User: How can a nanobody grip a site where exposed hydrophobic side chains lie among charges and backbone groups that need polar partners? The target is restriction endonuclease subunit S from Periweissella fabalis.

Target: MISISSGKRPPIKEDFQSKEYPIPIIGASKVMGWTNEELLNESILTIGRVGTHGIVQRFRIPVWVSDNSFVIKADYEEVVNQILRYKIDWSSLNRGSTQPLITQNDLKNVLVSLPNSNELKQYNSIAARITDFQFNIIKQVGSLEKLRDTLINKLI

Starting nanobody: QVQLVETGGGLVQAGGSLRLSCVASGGISSFDRLGWFRQAPGKERDFVAGIKTSDNKLYYQDSVKGRFTISRDNAKNTVYLQMNSLKPEDTAVYYCKAEYDSLGGDGGFKEVWGRGTLVTVSS

Folding the sequences together gives this model.
Amino acid sequence: MISISSGKRPPIKEDFQSKEYPIPIIGASKVMGWTNEELLNESILTIGRVGTHGIVQRFRIPVWVSDNSFVIKADYEEVVNQILRYKIDWSSLNRGSTQPLITQNDLKNVLVSLPNSNELKQYNSIAARITDFQFNIIKQVGSLEKLRDTLINKLI
Amino acid sequence: QVQLVETGGGLVQAGGSLRLSCVASGGISSFDRLGWFRQAPGKERDFVAGIKTSDNKLYYQDSVKGRFTISRDNAKNTVYLQMNSLKPEDTAVYYCKAEYDSLGGDGGFKEVWGRGTLVTVSS
């Protein structure tokens, strides 16, 4: 199943991360700021809807997603990720405007047409295991860096 | 990989001054945010001061505003924290941080931390 929703206007936006404002606010192509509340803390894809649209991002950390972006949740996330990044001609969704905008319906129409084959299911299973391993390595490196810094600071 | 190295920490009496330096291998002009954080004994690491490189806007935690000044020298790949009118409450390990806002690909934002330099302010 595929779920598409818009992000939301953040309740508070600070320009720097702090103890009080640890949550990144996700814009269409960049971090817009920092806030004190998460909108999502799960595996998601985001795609910009205004300005620099068509940029796909992926998160597995607590985030707030701004109303500049759509949030995509998918059972076959790896397949959806590949299609959104590499198989969609985003310029063809431009309705002749110089101010590009992706609608939720445009995105739904692209994703509804996806084939449902055993080959894609097998790809998704393998790719998901690889992606899980990659995220776990990133998390472990972060924890090891904190431990190293703690130990060195105790010794000096 | 970019490394950040802080120097300039030490022991100082209340009312004194210190200047911290953070040298980045590979340059600082490519980062979107540069900042200083500190971790006091028994507390979590928290924001002190920052620069947004796009417009050079400066940001300060309220408790250090007017006493601390953040600056940078792109030619030396260095970020500075001038700390004046130091108080015992400023005692902490001070960390330099550099980060990109850009979120393309499979990553979140990217950040680099220094290893920290100890500042001790005695009464």

Expert: Initially, the binder's CDR3 loop sets Leu103 and Phe109 around target Val31 and pairs Asp106 with target Arg85. Its CDR1 and CDR2 loops meet target Asp15 and Phe16. Numbering is sequential along each chain. All structures here are computed, and all outcomes are predicted from them rather than measured.

User: What happens when binder Lys52 goes to Ile and Ser102 to Leu?

Expert: The pair ranks far lower, so the starting design remains the baseline. Lys52 loses the charge behind its salt bridge to target Asp15, while Ser102 originally only grazes the target. No reliable pose emerges to show which swap matters.

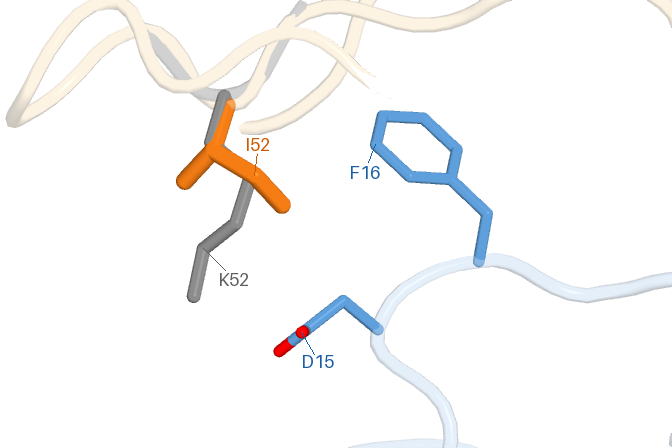
Lys52 to Ile near target Asp15 and Phe16, with the old side chain gray, the new orange and target residues blue. The close-ups each come from a single predicted structure, whose polar contacts are dashed; the discussion ignores those that don't recur across predictions.

User: And Arg33 to Ser with Phe109 to Ile?

Expert: Predicted affinity decreases sharply. In the baseline, CDR1's Arg33 hydrogen-bonds to the target's Asp15 backbone, and Phe109 covers target Pro24, Val31 and Trp34. Smaller replacements may fall short, but the variant cannot be placed confidently.

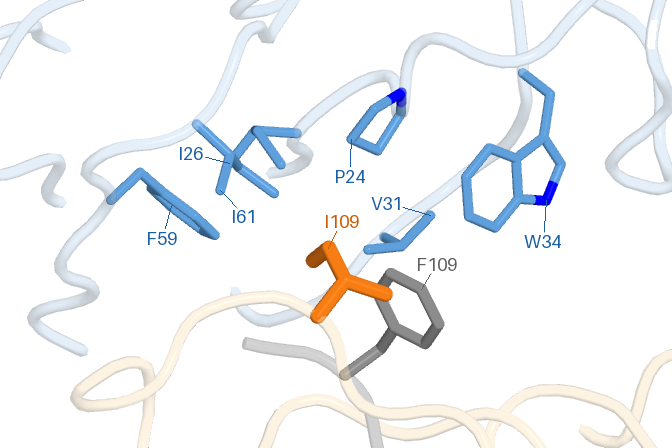
Phe109 to Ile beside target Pro24, Val31 and Trp34.

User: What about Lys52 to Ser with Gly107 to Gln?

Expert: This is predicted to be very damaging, with no dependable pose. Serine cannot keep the salt bridge to target Asp15, and glutamine adds bulk where glycine skims target Arg58. Either could be responsible.

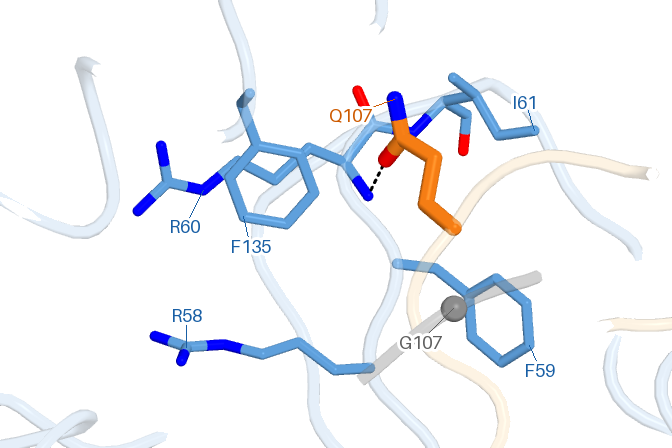
Gly107 to Gln near target Arg58 and Phe135.

User: How does Lys110 to Tyr fare?

Expert: It ranks higher and becomes the baseline. This CDR3 lysine has no lasting partner, whereas tyrosine lies against target Pro24, Val31, Trp34 and Ile61, taking over the first two from binder Phe109. Its ring probably suits this nonpolar patch better than a charge does.

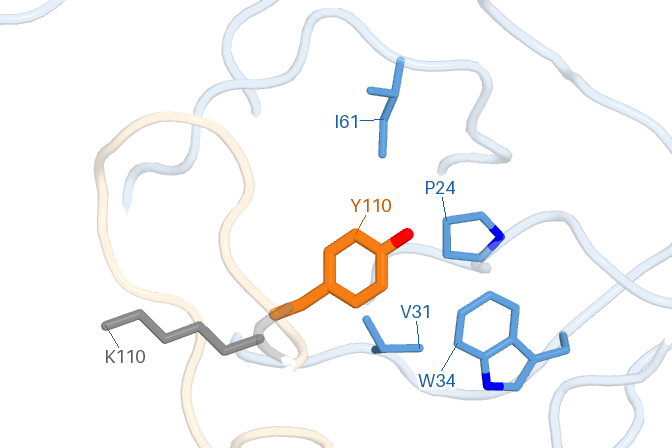
Lys110 to Tyr among target Pro24, Val31, Trp34 and Ile61.

User: Suppose the next round changes Leu103 to Val and Gly107 to Asn.

Expert: That is expected to reduce affinity. Asn107 gains a backbone hydrogen bond with target Arg58, but the pose shifts, and the shorter Val103 loses leucine's packing and its backbone bond with target Ser29. Those losses may outweigh the gain.

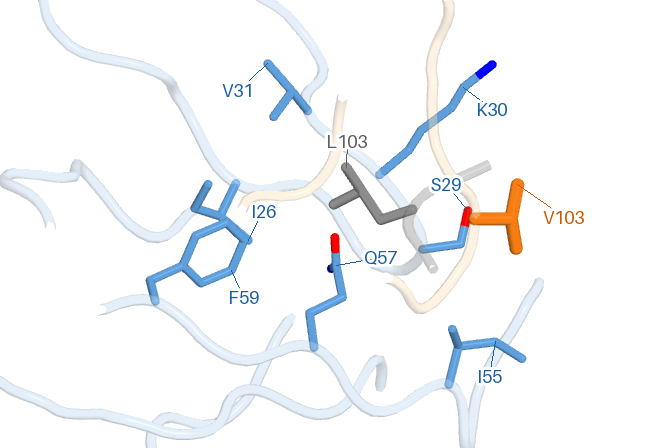
Leu103 to Val near target Ser29, Lys30 and Gln57.

User: And Tyr100 to Asn with Gly107 to Asn?

Expert: The design ranks far lower. Binder position 100 loses only a faint touch on target Lys30, while Asn107 bonds to the target backbone at Arg58 and Arg60. These local contacts do not explain the drop.

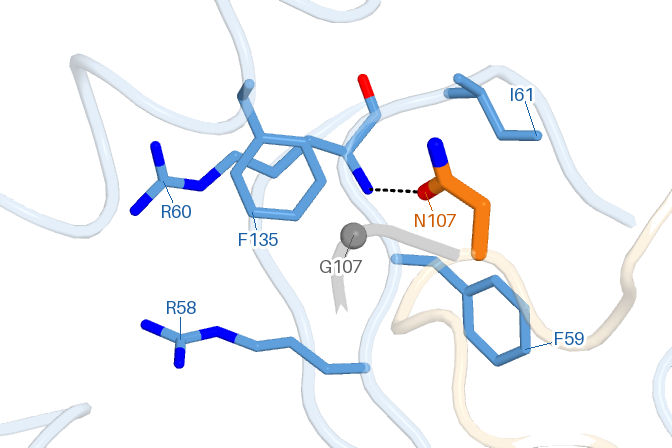
Gly107 to Asn beside target Arg58, Arg60 and Ile61.

User: What does Gly105 to Gln do?

Expert: It is predicted to be tolerated, leaving the baseline in place. Glutamine adds a hydrogen bond and packing between CDR3 and target Arg85, perhaps offset by binder Arg33 losing bonds to the target backbone.

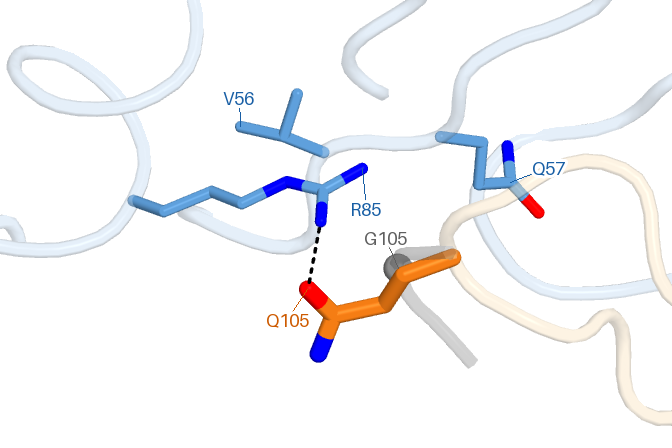
Gly105 to Gln near target Gln57 and Arg85.

User: And Leu103 to Ile?

Expert: Predicted affinity holds about level, so leucine stays. Isoleucine keeps the backbone bond with target Ser29 and nestles against target Ile26, Val31 and Phe59. An equally large hydrophobic side chain apparently serves as well.

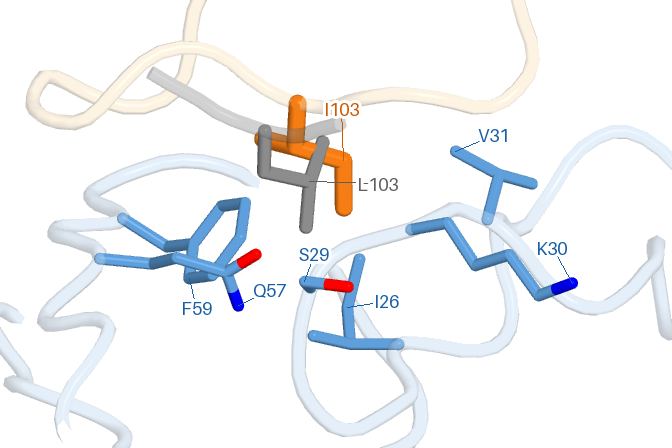
Leu103 to Ile among target Ile26, Val31 and Phe59.

User: What about Gly107 to Asn alone?

Expert: It ranks far below the baseline. Glycine only brushes target Arg58 and Phe135, and without a trustworthy pose for the variant, the cause is unclear.

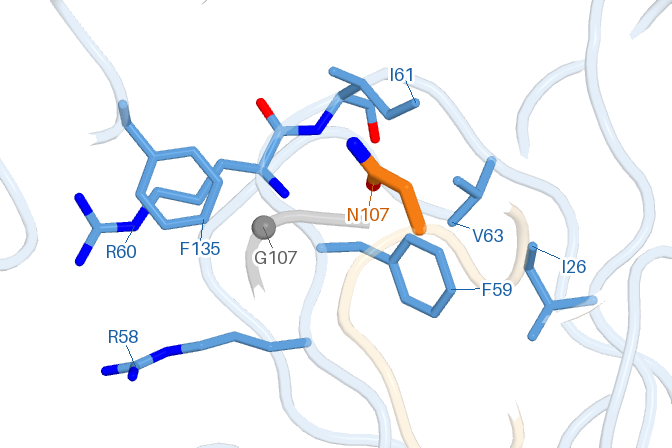
Gly107 to Asn overlaid on the baseline pose, near target Arg58 and Phe135.

User: And Glu99 to Met with Gly107 to Asn?

Expert: This pair is predicted to be advantageous, and both swaps join Tyr110 in the baseline. In CDR3, Met99 gives up glutamate's hydrogen bond to target Trp34 but still rests against it. Asn107 bonds to the backbone of target Arg58 and Arg60 and contacts Ile61 and Phe135. Only Met99 separates this from the previous round, so it helps in this setting, possibly because an uncharged chain is easier to bury against tryptophan.

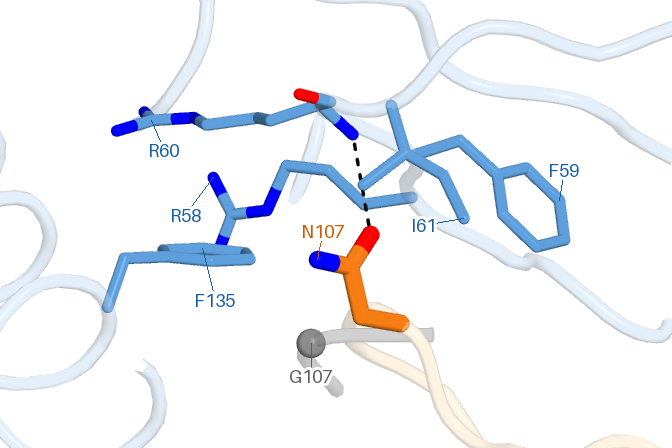
Gly107 to Asn with target Arg58, Arg60, Ile61 and Phe135.

User: From there, what about Leu103 to Gln with Asn107 to Asp?

Expert: Predicted affinity decreases steeply. The pose moves, and Gln103 loses leucine's hold on target Ile26, Val31 and Phe59. Asp107 keeps its bonds to the target backbone, which suggests polarity at 103 is the larger problem, though neither swap is isolated.

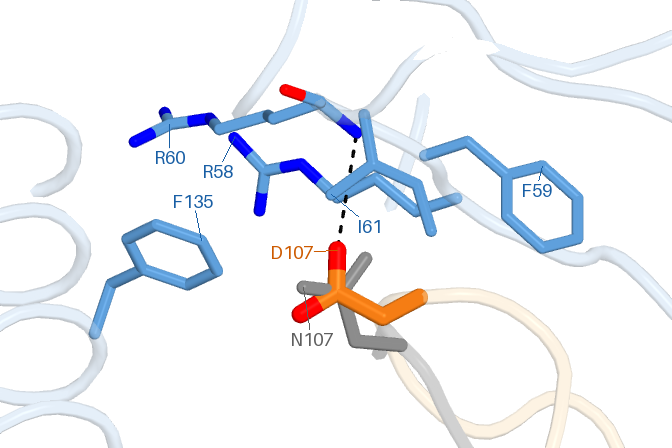
Asn107 to Asp near target Arg58, Arg60 and Phe135.

User: How about Asp106 to Ile?

Expert: It is expected to reduce affinity greatly. Aspartate forms salt bridges with target Arg58 and Arg85. Isoleucine instead leans on target Gln134, Phe135 and Ile138, which seems a poor exchange for charge pairing.

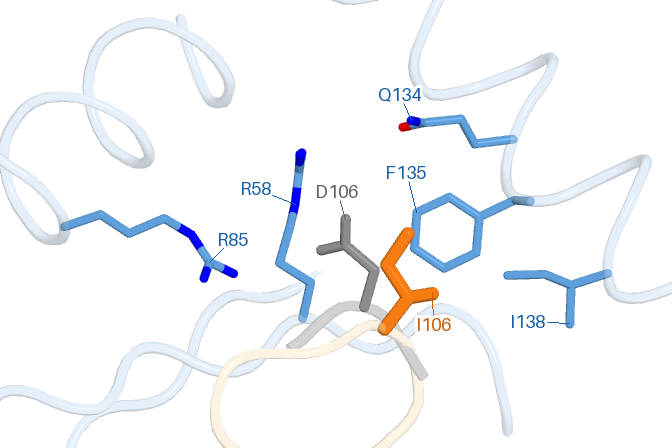
Asp106 to Ile near target Arg58, Arg85 and Phe135.

User: And Phe109 to Lys?

Expert: That ranks lower. The ring sits against target Pro24, Ile26, Val31, Phe59 and Ile61, whereas lysine finds no stable contact, probably because its charge prefers water to this oily surface.

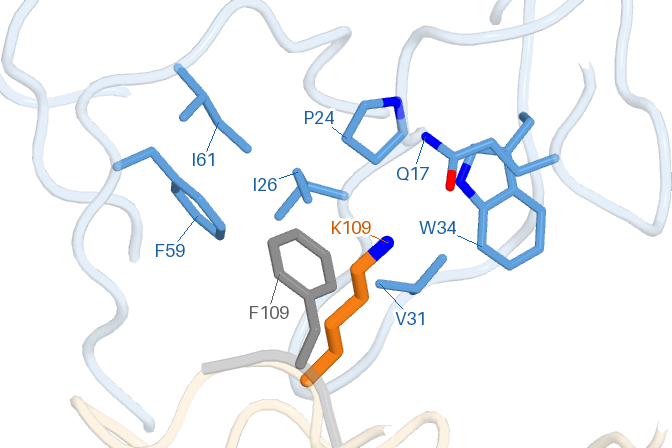
Phe109 to Lys beside target Pro24, Phe59 and Ile61.

User: What follows from Leu34 to Asp in CDR1?

Expert: The swap is predicted to be severely damaging. Both residues scarcely reach target Phe16, so direct contact explains little. A charge here might disturb the nanobody's own packing.

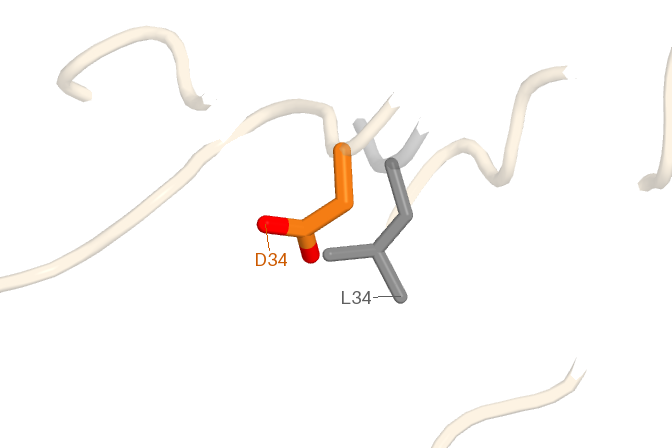
Leu34 to Asp, with no target residue near enough to draw.

User: And Ser102 to Glu with Asn107 to Gly?

Expert: The ranking hardly moves, and the baseline stands. Position 102 stays at the fringe of target Ser29 and Lys30. Gly107 loses asparagine's side-chain contacts but retains the backbone bond with target Arg58, so asparagine appears dispensable here.

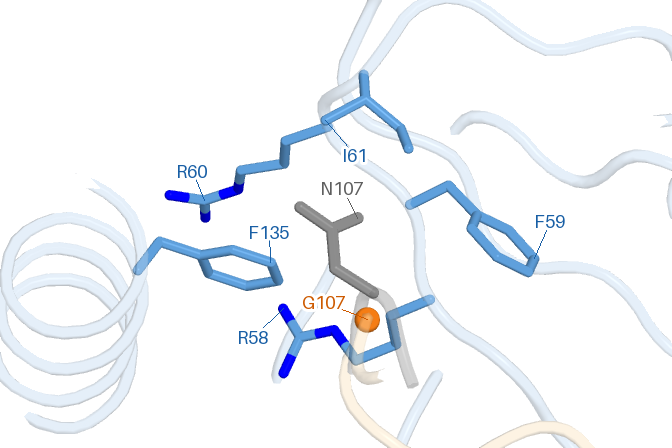
Asn107 to Gly beside target Arg58 and Arg60.

User: What about Gly105 to Asp with Asn107 to Trp?

Expert: Together they are predicted to be tolerated, but are not carried forward. Trp107 spreads across target Arg58, Arg60, Thr131, Phe135 and Ile138. Meanwhile, binder position 105 loses its backbone bond to target Arg58, and binder Asp106 its salt bridge there, so gains and losses may cancel.

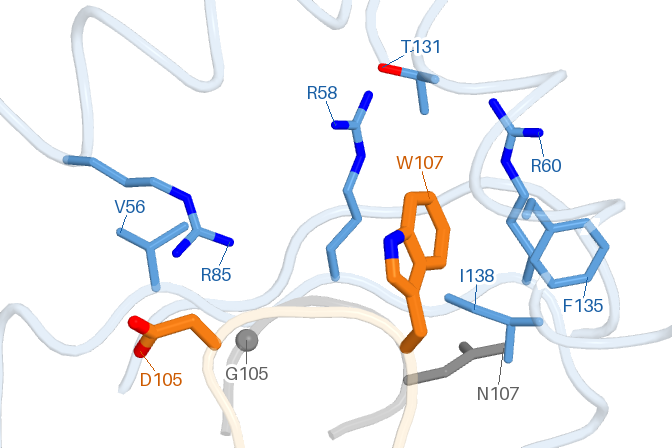
Asn107 to Trp and Gly105 to Asp near target Arg58, Arg85 and Phe135.

User: And Ile51 to Asp with Leu103 to Asp?

Expert: A large decrease in affinity is predicted. Asp103 gives up leucine's hydrophobic packing and the backbone bond with target Ser29. Position 51 in CDR2 hardly meets the target either way, though a charge there could unsettle the binder's fold.

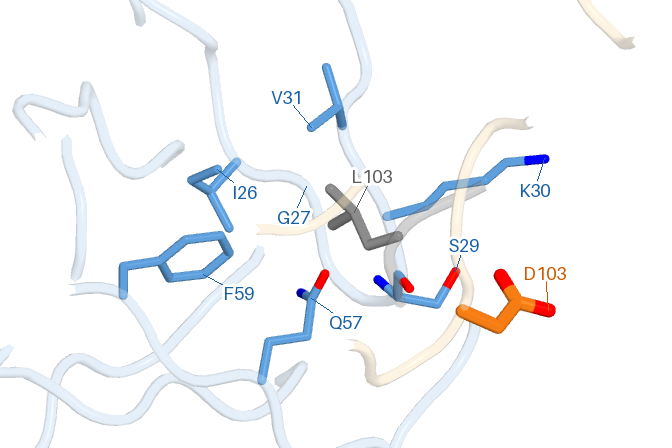
Leu103 to Asp among target Ile26, Ser29 and Phe59.

User: How do Gly50 to Met and Lys52 to Arg compare with the baseline?

Expert: They rank far lower. Met50 reaches target Phe16 and Arg52 keeps the salt bridge to target Asp15. However, position 52 loses its packing, and binder Arg33 loses its own salt bridge and Phe16 contact. The extra bulk may crowd this corner.

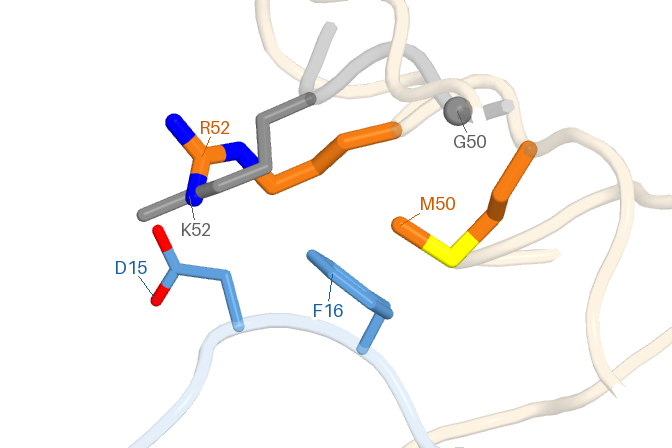
Lys52 to Arg and Gly50 to Met beside target Asp15 and Phe16.

User: Which design ranks highest overall, and what does this target want?

Expert: The best carries Lys110 to Tyr, Glu99 to Met and Gly107 to Asn. It ranks far above the start, with moderate confidence in its modelled interface.

Final nanobody: QVQLVETGGGLVQAGGSLRLSCVASGGISSFDRLGWFRQAPGKERDFVAGIKTSDNKLYYQDSVKGRFTISRDNAKNTVYLQMNSLKPEDTAVYYCKAMYDSLGGDNGFYEVWGRGTLVTVSS

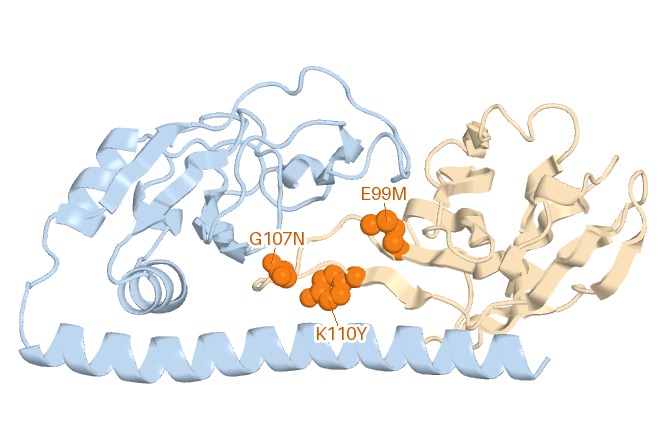
The final complex, with the target pale blue, the binder pale orange and side chains changed from the start as orange spheres.

The predictions favor a CDR3 that covers the target's nonpolar surface around Val31, Trp34 and Phe59, using leucine or isoleucine at binder position 103, phenylalanine at 109 and tyrosine at 110. They favor Met99 alongside Asn107, although position 107 depends on context and accepts glycine or tryptophan in some combinations.

They also favor matched charges around that patch, with binder Asp106 facing target Arg58 and Arg85, and binder Arg33 and Lys52 facing target Asp15. They disfavor removing those charges or putting a charge at binder 109 or 34. Less certainly, since the evidence comes from paired swaps, they disfavor a shorter or polar residue at 103 and extra bulk at 50 and 52.